An asparagine on one of the target's helices is the landmark of this site: four side chains from a single binder loop gather around it, beside a largely hydrophobic patch. The target is a DUF86 domain-containing protein from Bacillota, and the binder is a nanobody of 118 residues.

Target sequence: MVKAEVLRKRLEQMNASLNKIKRYKDISLDEFISDDIIQDVVEYNLFIAINMMADIATHIVIDEQLGSVNSMGDAFEILCQKGYISKEEVSLYKNMIGFRNILSHEYVKINKELVYSVAKNNIVDFQKFILFVHENFM

Starting nanobody: ELQLVESGGGLVQAGGSLTVSCAASGRTFSILLMGWSRQAPGKERELVAVILGDVLTGYADTVKGRFTISRDNAKNTLYLQMNSLKPEDTAMYYCAAYRRDNLDEEYWGQGTQVTVSG

Computed backbone of the complex, before any changes:
């Protein structure tokens, strides 16, 4: 139906972006810091993945009539309150939204090390969200 | 205005442990990102650890597994637990923060000295 097709398109965009990031899974921090093209690829694709995740969560909450969404983080809180995801997952997803806001700030040196850490360590968390959506709403 | 004050630095023997802390104060702020950087004499400042919110952390390769960044539940105090200290960890340790409502502004403390002797 229209709901499933909208989710599928966003999940495809998430997966495509995650795959581009994974090309750099073996890069060192020093290599990442010294190469602004790699930084741009990773940062852009993290930004896309987070936006798609938030859009999917919002769409689910609205289409399943679970509550009102006023901010990007509201959808994850509602999914938790309804028993779909854990409090730990909510905390992570909301912190990813905060991280997305940092991705646009090029003067923040700390930003690049955090980007590297998320790219190395947190791809699995996006994949778990994708699986969650497939198992429960597809 | 957001102010950062580091403390807990000192002299410690190699193999020892030390915790440094950073107290954040200010009337109107919500801090999104905090971190520790260090600068040894004659070297450039380098990132040590970073925390976003209370969950997402990152570490320099040189400290991974030995250092732990954490943040008080009140979100106004940042910690760095340093274990298995080495002489090369000797540096001035600086706290940094970025507010949720103004990520263009970077706040730094004055630093706390950590000296590791053999």
């Amino acid at each position: 139906m229209v709901k499933a097709e909208v989710l599928r398109k966003r999940l495809e965009q998430m997966n495509a972006s995650l795959n581009k990031i994974k090309r750099y899974k073996d890069i060192s921090l020093d290599e990442f810091i010294s190469d602004d093209i790699i930084q741009d690829v990773v940062e852009y694709n993290l930004f896309i993945a987070i936006n798609m995740m938030a859009d999917i969560a919002t769409h689910i909450v609205i289409d399943e009539q679970l509550g009102s969404v006023n901010s990007m983080g509201d959808a994850f809180e509602i999914l938790c309150q309804k028993g779909y995801i854990s409090k730990e997952e909510v905390s992570l997803y909301k912190n990813m939204i905060g991280f997305r806001n940092i991705l646009s700030h090029e003067y923040v040196k700390i930003n690049k090390e955090l980007v590297y850490s998320v790219a190395k360590n947190n791809i699995v968390d996006f994949q778990k969200f994708i699986l969650f959506v497939h198992e429960n709403f597809m | 205005e957001l102010q950062l004050v580091e403390s807990g630095g000192g002299l410690v023997q190699a193999g020892g442990s030390l915790t440094v802390s950073c107290a954040a104060s200010g009337r109107t702020f919500s801090i999104l990102l905090m971190g520790w950087s260090r600068q040894a004499p004659g070297k450039e400042r380098e990132l040590v650890a970073v925390i976003l919110g209370d969950v997402l952390t990152g570490y320099a390769d040189t400290v991974k597994g030995r250092f732990t960044i954490s943040r008080d539940n009140a979100k106004n105090t940042l910690y760095l637990q340093m274990n298995s200290l080495k002489p090369e960890d000797t540096a001035m340790y600086y706290c940094a923060a970025y507010r949720r409502d103004n990520l263009d502004e970077e706040y730094w403390g004055q630093g706390t000295q950590v000296t590791v002797s053999g």

Residues are numbered sequentially along each chain, not by an antibody scheme. Every structure and binding verdict here is computed rather than measured.

In the starting model, that asparagine, target Asn95, meets Leu52, Asp54, Val55 and Leu56 of the binder's CDR2. Binder Leu32 and Leu52 cover target Gly98 and Ile102, while binder Leu33, Leu47, Val50 and Tyr98 surround target Ile110. CDR3 also reaches target His105 through Leu103 and Asp104. Each design is made from, and compared with, the template: the best sequence so far, initially the starting nanobody.

The predicted effect of Tyr98Gln on affinity is detrimental. In the template, this CDR3 tyrosine rests against target Val108 and Ile110. With glutamine, the nanobody has no reliable modelled position on the target. The smaller, polar side chain may be a poor substitute for a ring against these aliphatic residues.

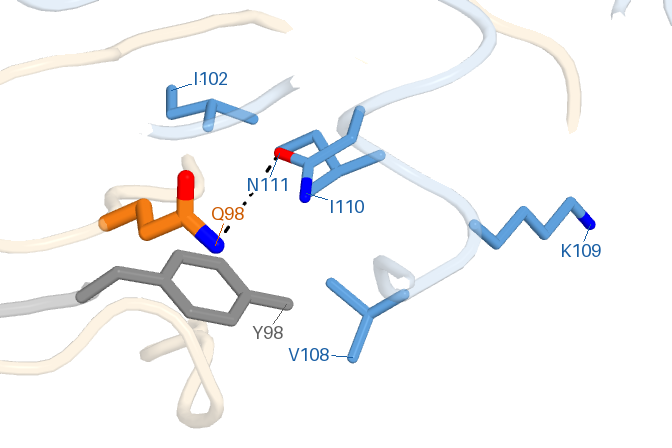
Binder mutation Tyr98Gln near target Val108 and Ile110, with the old side chain in gray, the new one in orange and target residues in blue. Here and below, any dashes link polar atoms that lie close in one sampled model; only those that persist from model to model count as bonds in the text.

The next mutation is Gly53His, and the computed verdict is that it destabilizes binding. Gly53, in CDR2, only grazes target Asn95, and the histidine variant cannot be placed with confidence. Glycine takes little room and permits unusual backbone angles, so the loop may depend on either property.

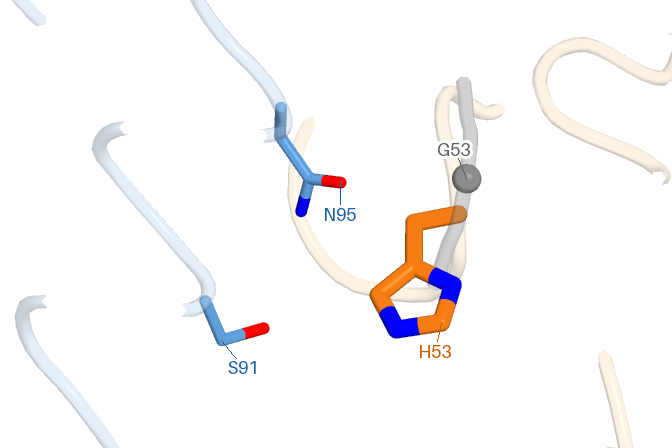
Binder mutation Gly53His, shown with target Ser91 and Asn95.

For Val50Phe, the predicted binding outcome against the template is a loss. This CDR2 valine fits against target Ile110 and Leu114. Phenylalanine is also hydrophobic but much larger, so crowding is a plausible cause, although the variant's model is too uncertain to show it.

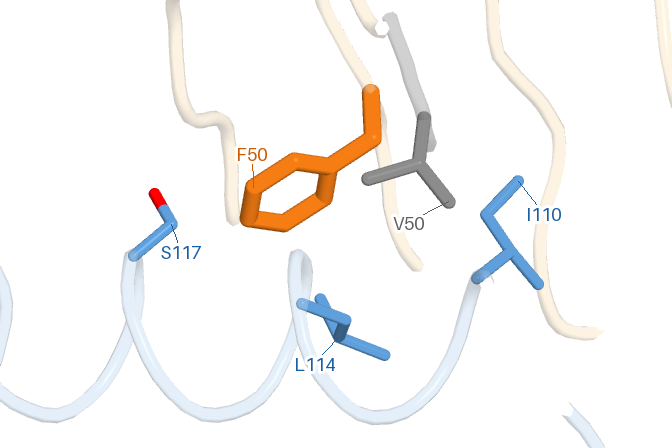
Binder mutation Val50Phe beside target Ile110, Leu114 and Ser117.

The sequence containing Asp54Tyr is expected to bind the target more loosely. In CDR2, Asp54 forms a hydrogen bond with target Asn95, whose amide is a natural partner for a carboxylate. No dependable complex emerges with tyrosine, whose hydroxyl probably lies too far from the backbone to reproduce that bond.

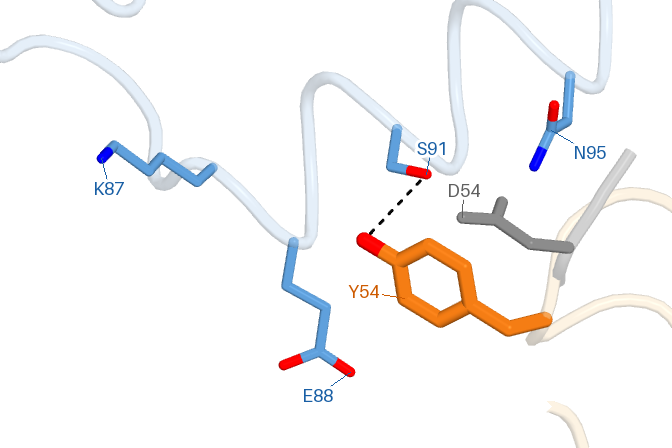
Binder mutation Asp54Tyr with target Lys87, Glu88, Ser91 and Asn95.

Relative to the template, Leu52Thr makes the modelled interaction weaker. This CDR2 leucine lies at the center of the site, touching target Asn95, Gly98, Phe99, Ile102 and Leu114. The variant's contacts are unresolved, but a shorter, more polar threonine would presumably cover less of this mostly nonpolar surface.

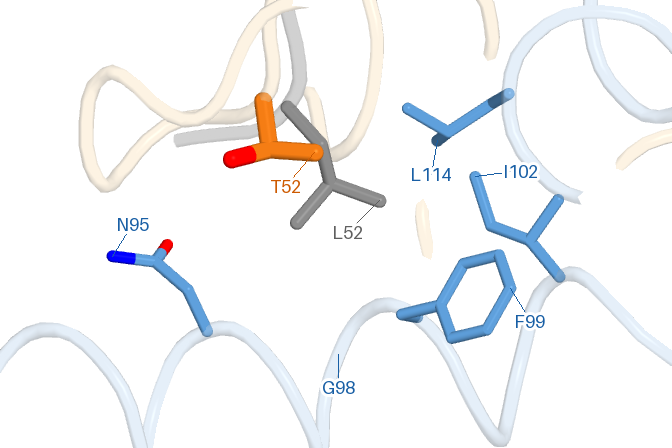
Binder mutation Leu52Thr, laid onto the template's pose, among target Asn95, Gly98, Phe99, Ile102 and Leu114.

In the prediction, Leu33Ile appears to compromise binding. Leu33 of CDR1 leans on target Ile110, whereas the isoleucine variant finds no convincing placement. The two side chains are isomers, which suggests that shape matters here: isoleucine branches nearer the backbone.

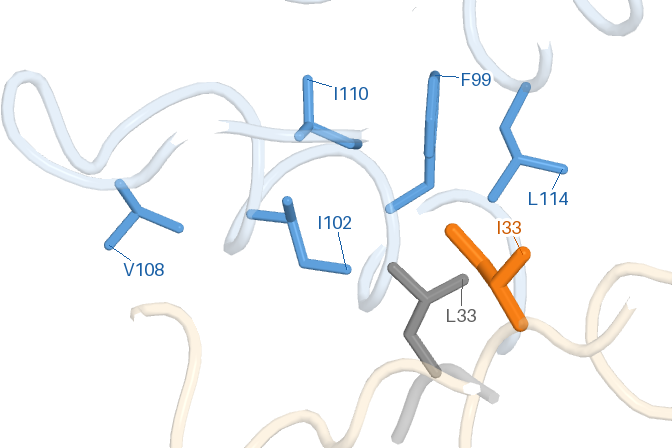
Binder mutation Leu33Ile near target Ile102, Ile110 and Leu114.

The effect of Leu103Ile on computed affinity is detrimental. The CDR3 leucine lies against target Ile102 and His105, and with isoleucine the binding geometry becomes uncertain. Moving the branch may spoil the fit against that pair. The starting nanobody remains the template.

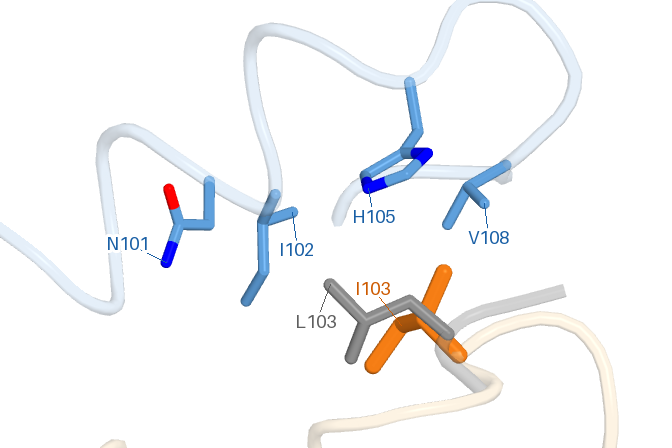
Binder mutation Leu103Ile with target Asn101, Ile102, His105 and Val108.

For Tyr98Arg, the predicted verdict is strongly stabilizing for binding. Where tyrosine touches target Val108 and Ile110, arginine keeps only the contact with Val108, so the contacts alone do not explain the gain. Since glutamine fares worse here, simply removing the ring is not enough. Arginine's longer aliphatic stem may supply packing while its charged tip stays solvated. The mutation is carried forward into the template.

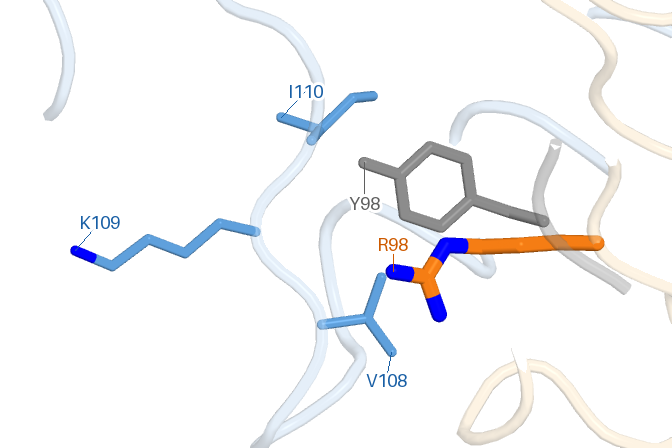
Binder mutation Tyr98Arg beside target Val108, Lys109 and Ile110.

Against this new template, the computed outcome for Leu52Pro is a large loss. Binder Leu52 now contacts target Asn95, Gly98, Phe99 and Leu114, and the proline variant yields no trustworthy arrangement. Like threonine, proline lacks leucine's reach, and its ring may also distort the CDR2 backbone.

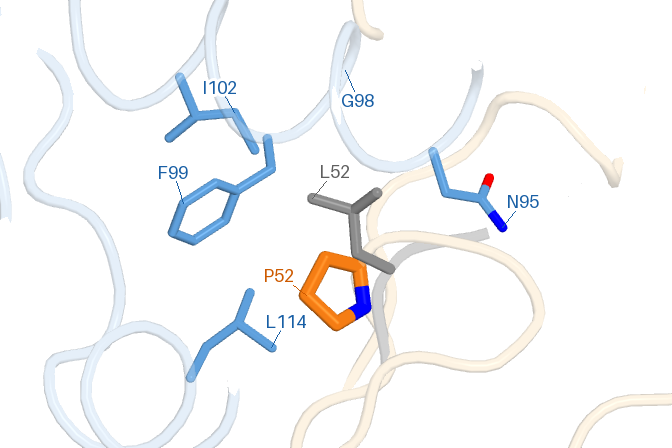
Binder mutation Leu52Pro, laid onto the template's pose, with target Asn95, Gly98, Phe99, Ile102 and Leu114.

The sequence containing Val55Ser is predicted to bind more tightly. In the template, this CDR2 valine merely brushes target Ser91, Leu92 and Asn95. Serine instead makes a hydrogen bond to Asn95, joining binder Asp54 as a polar partner for it. Exchanging marginal nonpolar contact for a hydrogen bond is the likely source of the gain. Ser55 joins Arg98 in the template.

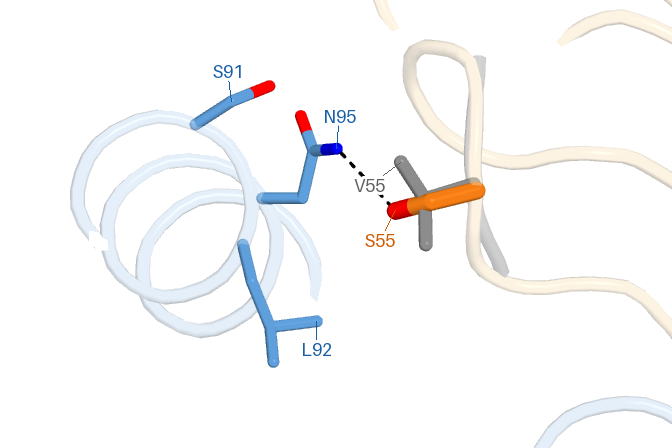
Binder mutation Val55Ser near target Ser91, Leu92 and Asn95.

Relative to the template, Asn102Asp makes the predicted interaction neither appreciably stronger nor weaker. At binder position 102, in CDR3, neither residue keeps a steady contact with the target. The added negative charge apparently has little to act on, and the mutation is not kept.

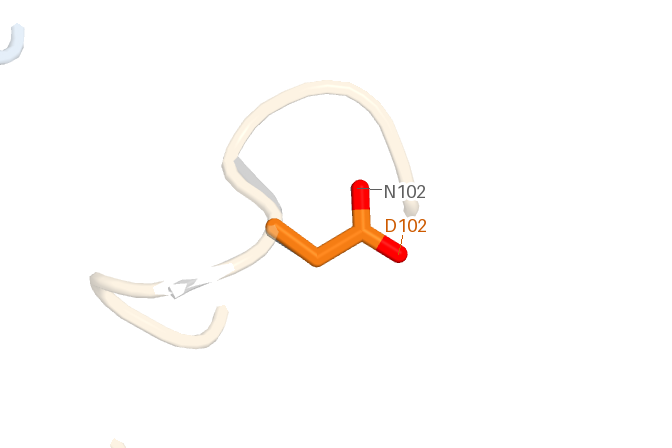
Binder mutation Asn102Asp, with no target residue close enough to be drawn.

Leu33Ile, now made in the Tyr98Arg + Val55Ser template, appears to compromise modelled binding severely. Binder Leu33 here rests on target Ile102, rather than Ile110 as at the start, and isoleucine again leaves the complex poorly defined. The preference for leucine thus holds in both backgrounds, strengthening the inference that its shape matters.

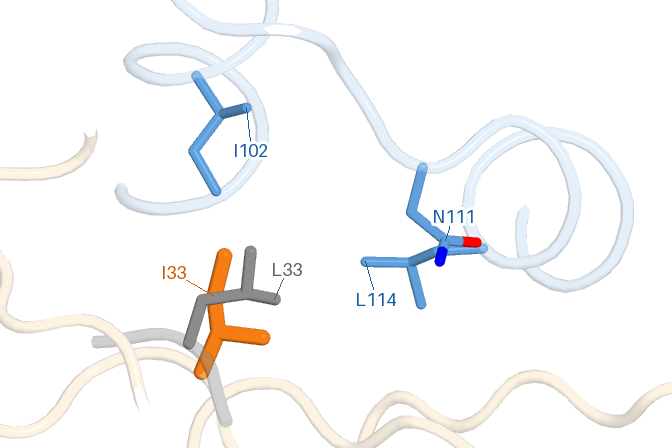
Binder mutation Leu33Ile with target Ile102, Asn111 and Leu114.

The expected effect of Gly53Gln on affinity is strongly detrimental. Glutamine does settle against target Asn95, which glycine hardly reaches. Elsewhere, however, binder Leu47 loses its contact with target Glu113, and binder Leu103 loses its contact with target Ile102. Accommodating the side chain may shift the whole nanobody, showing why a new local contact must be weighed against the rest of the interface.

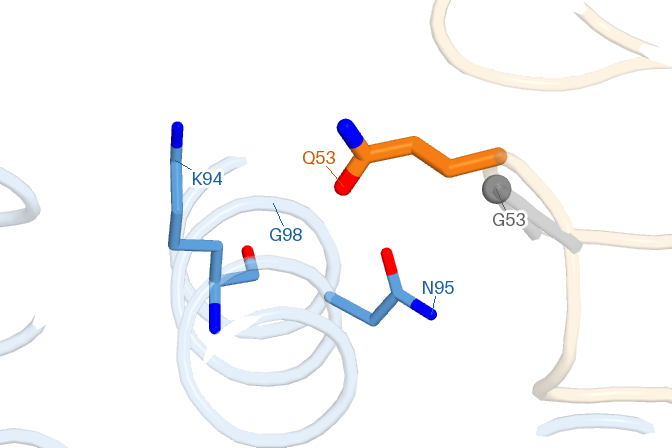
Binder mutation Gly53Gln beside target Lys94, Asn95 and Gly98.

With Gly53Tyr, the computed verdict is strongly destabilizing for binding. The glycine's light touch on target Asn95 gives way to a model with no well-defined binding mode. Histidine, glutamine and tyrosine differ in chemistry yet all fare worse, which points to a need for glycine's small size or backbone freedom.

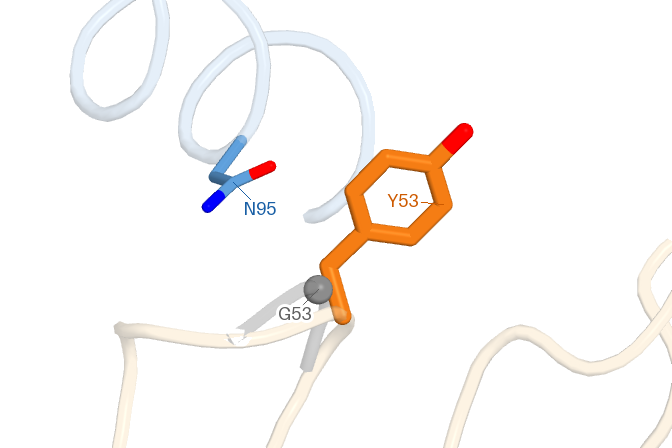
Binder mutation Gly53Tyr next to target Asn95.

For Arg99Leu, the predicted outcome against the template is about even. Although it adjoins Arg98 in CDR3, position 99 makes no lasting target contact as either arginine or leucine. That probably explains why so large a chemical change matters so little, and the template stays as it is.

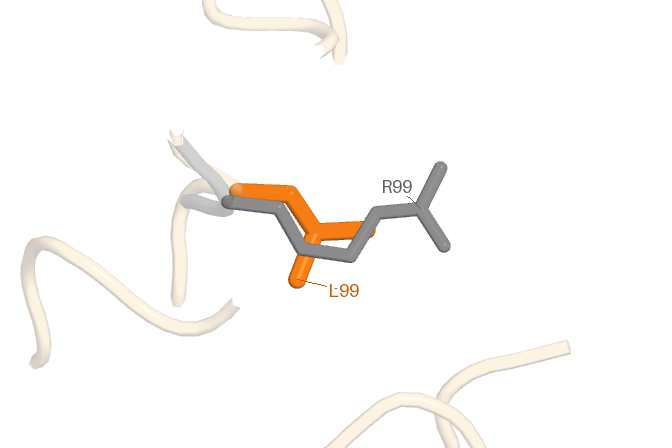
Binder mutation Arg99Leu, with no target residue within drawing range.

The best design overall is Tyr98Arg + Val55Ser, which has a confidently modelled interface and is predicted to bind far better than the starting nanobody.

Final sequence: ELQLVESGGGLVQAGGSLTVSCAASGRTFSILLMGWSRQAPGKERELVAVILGDSLTGYADTVKGRFTISRDNAKNTLYLQMNSLKPEDTAMYYCAARRRDNLDEEYWGQGTQVTVSG

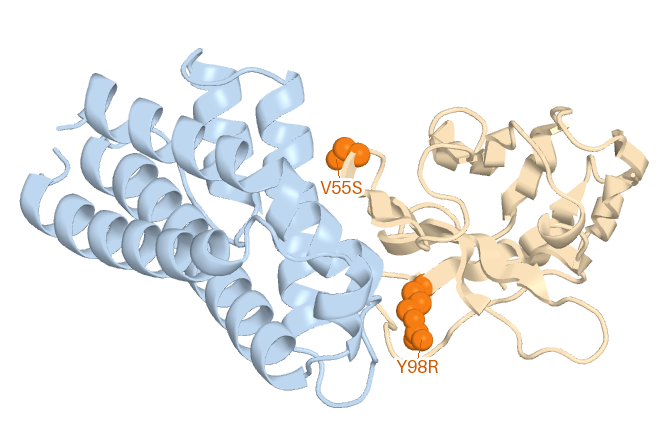
The final complex, with the target in pale blue, the binder in pale orange and the mutated side chains, Arg98 and Ser55, as orange spheres.

Against this target, the predictions favor a leucine-rich center with short polar side chains beside it. Binder Leu52 spans target Asn95, Gly98, Phe99 and Leu114. Binder Leu32, Leu33 and Leu103 converge on target Ile102, and binder Leu56 reaches target Asn95, Met96 and Val118. Target Asn95 is best served by hydrogen-bonding partners, aspartate at binder position 54 and serine at 55, with glycine retained at 53. At binder position 98, against target Val108, arginine is preferred to both tyrosine and glutamine.

Hydrogen bonds from binder Asp104 to target His105, and through the backbone between binder Thr57 and target Ser117, also feature in the model, as do framework contacts from Leu47 and Asp61, though no mutation tests their worth. Binder positions 99 and 102 appear indifferent to the changes tried. The predictions argue against bulky replacements at binder positions 50, 53 and 54, against threonine or proline at 52, and against even the seemingly conservative exchange of leucine for isoleucine at 33 or 103.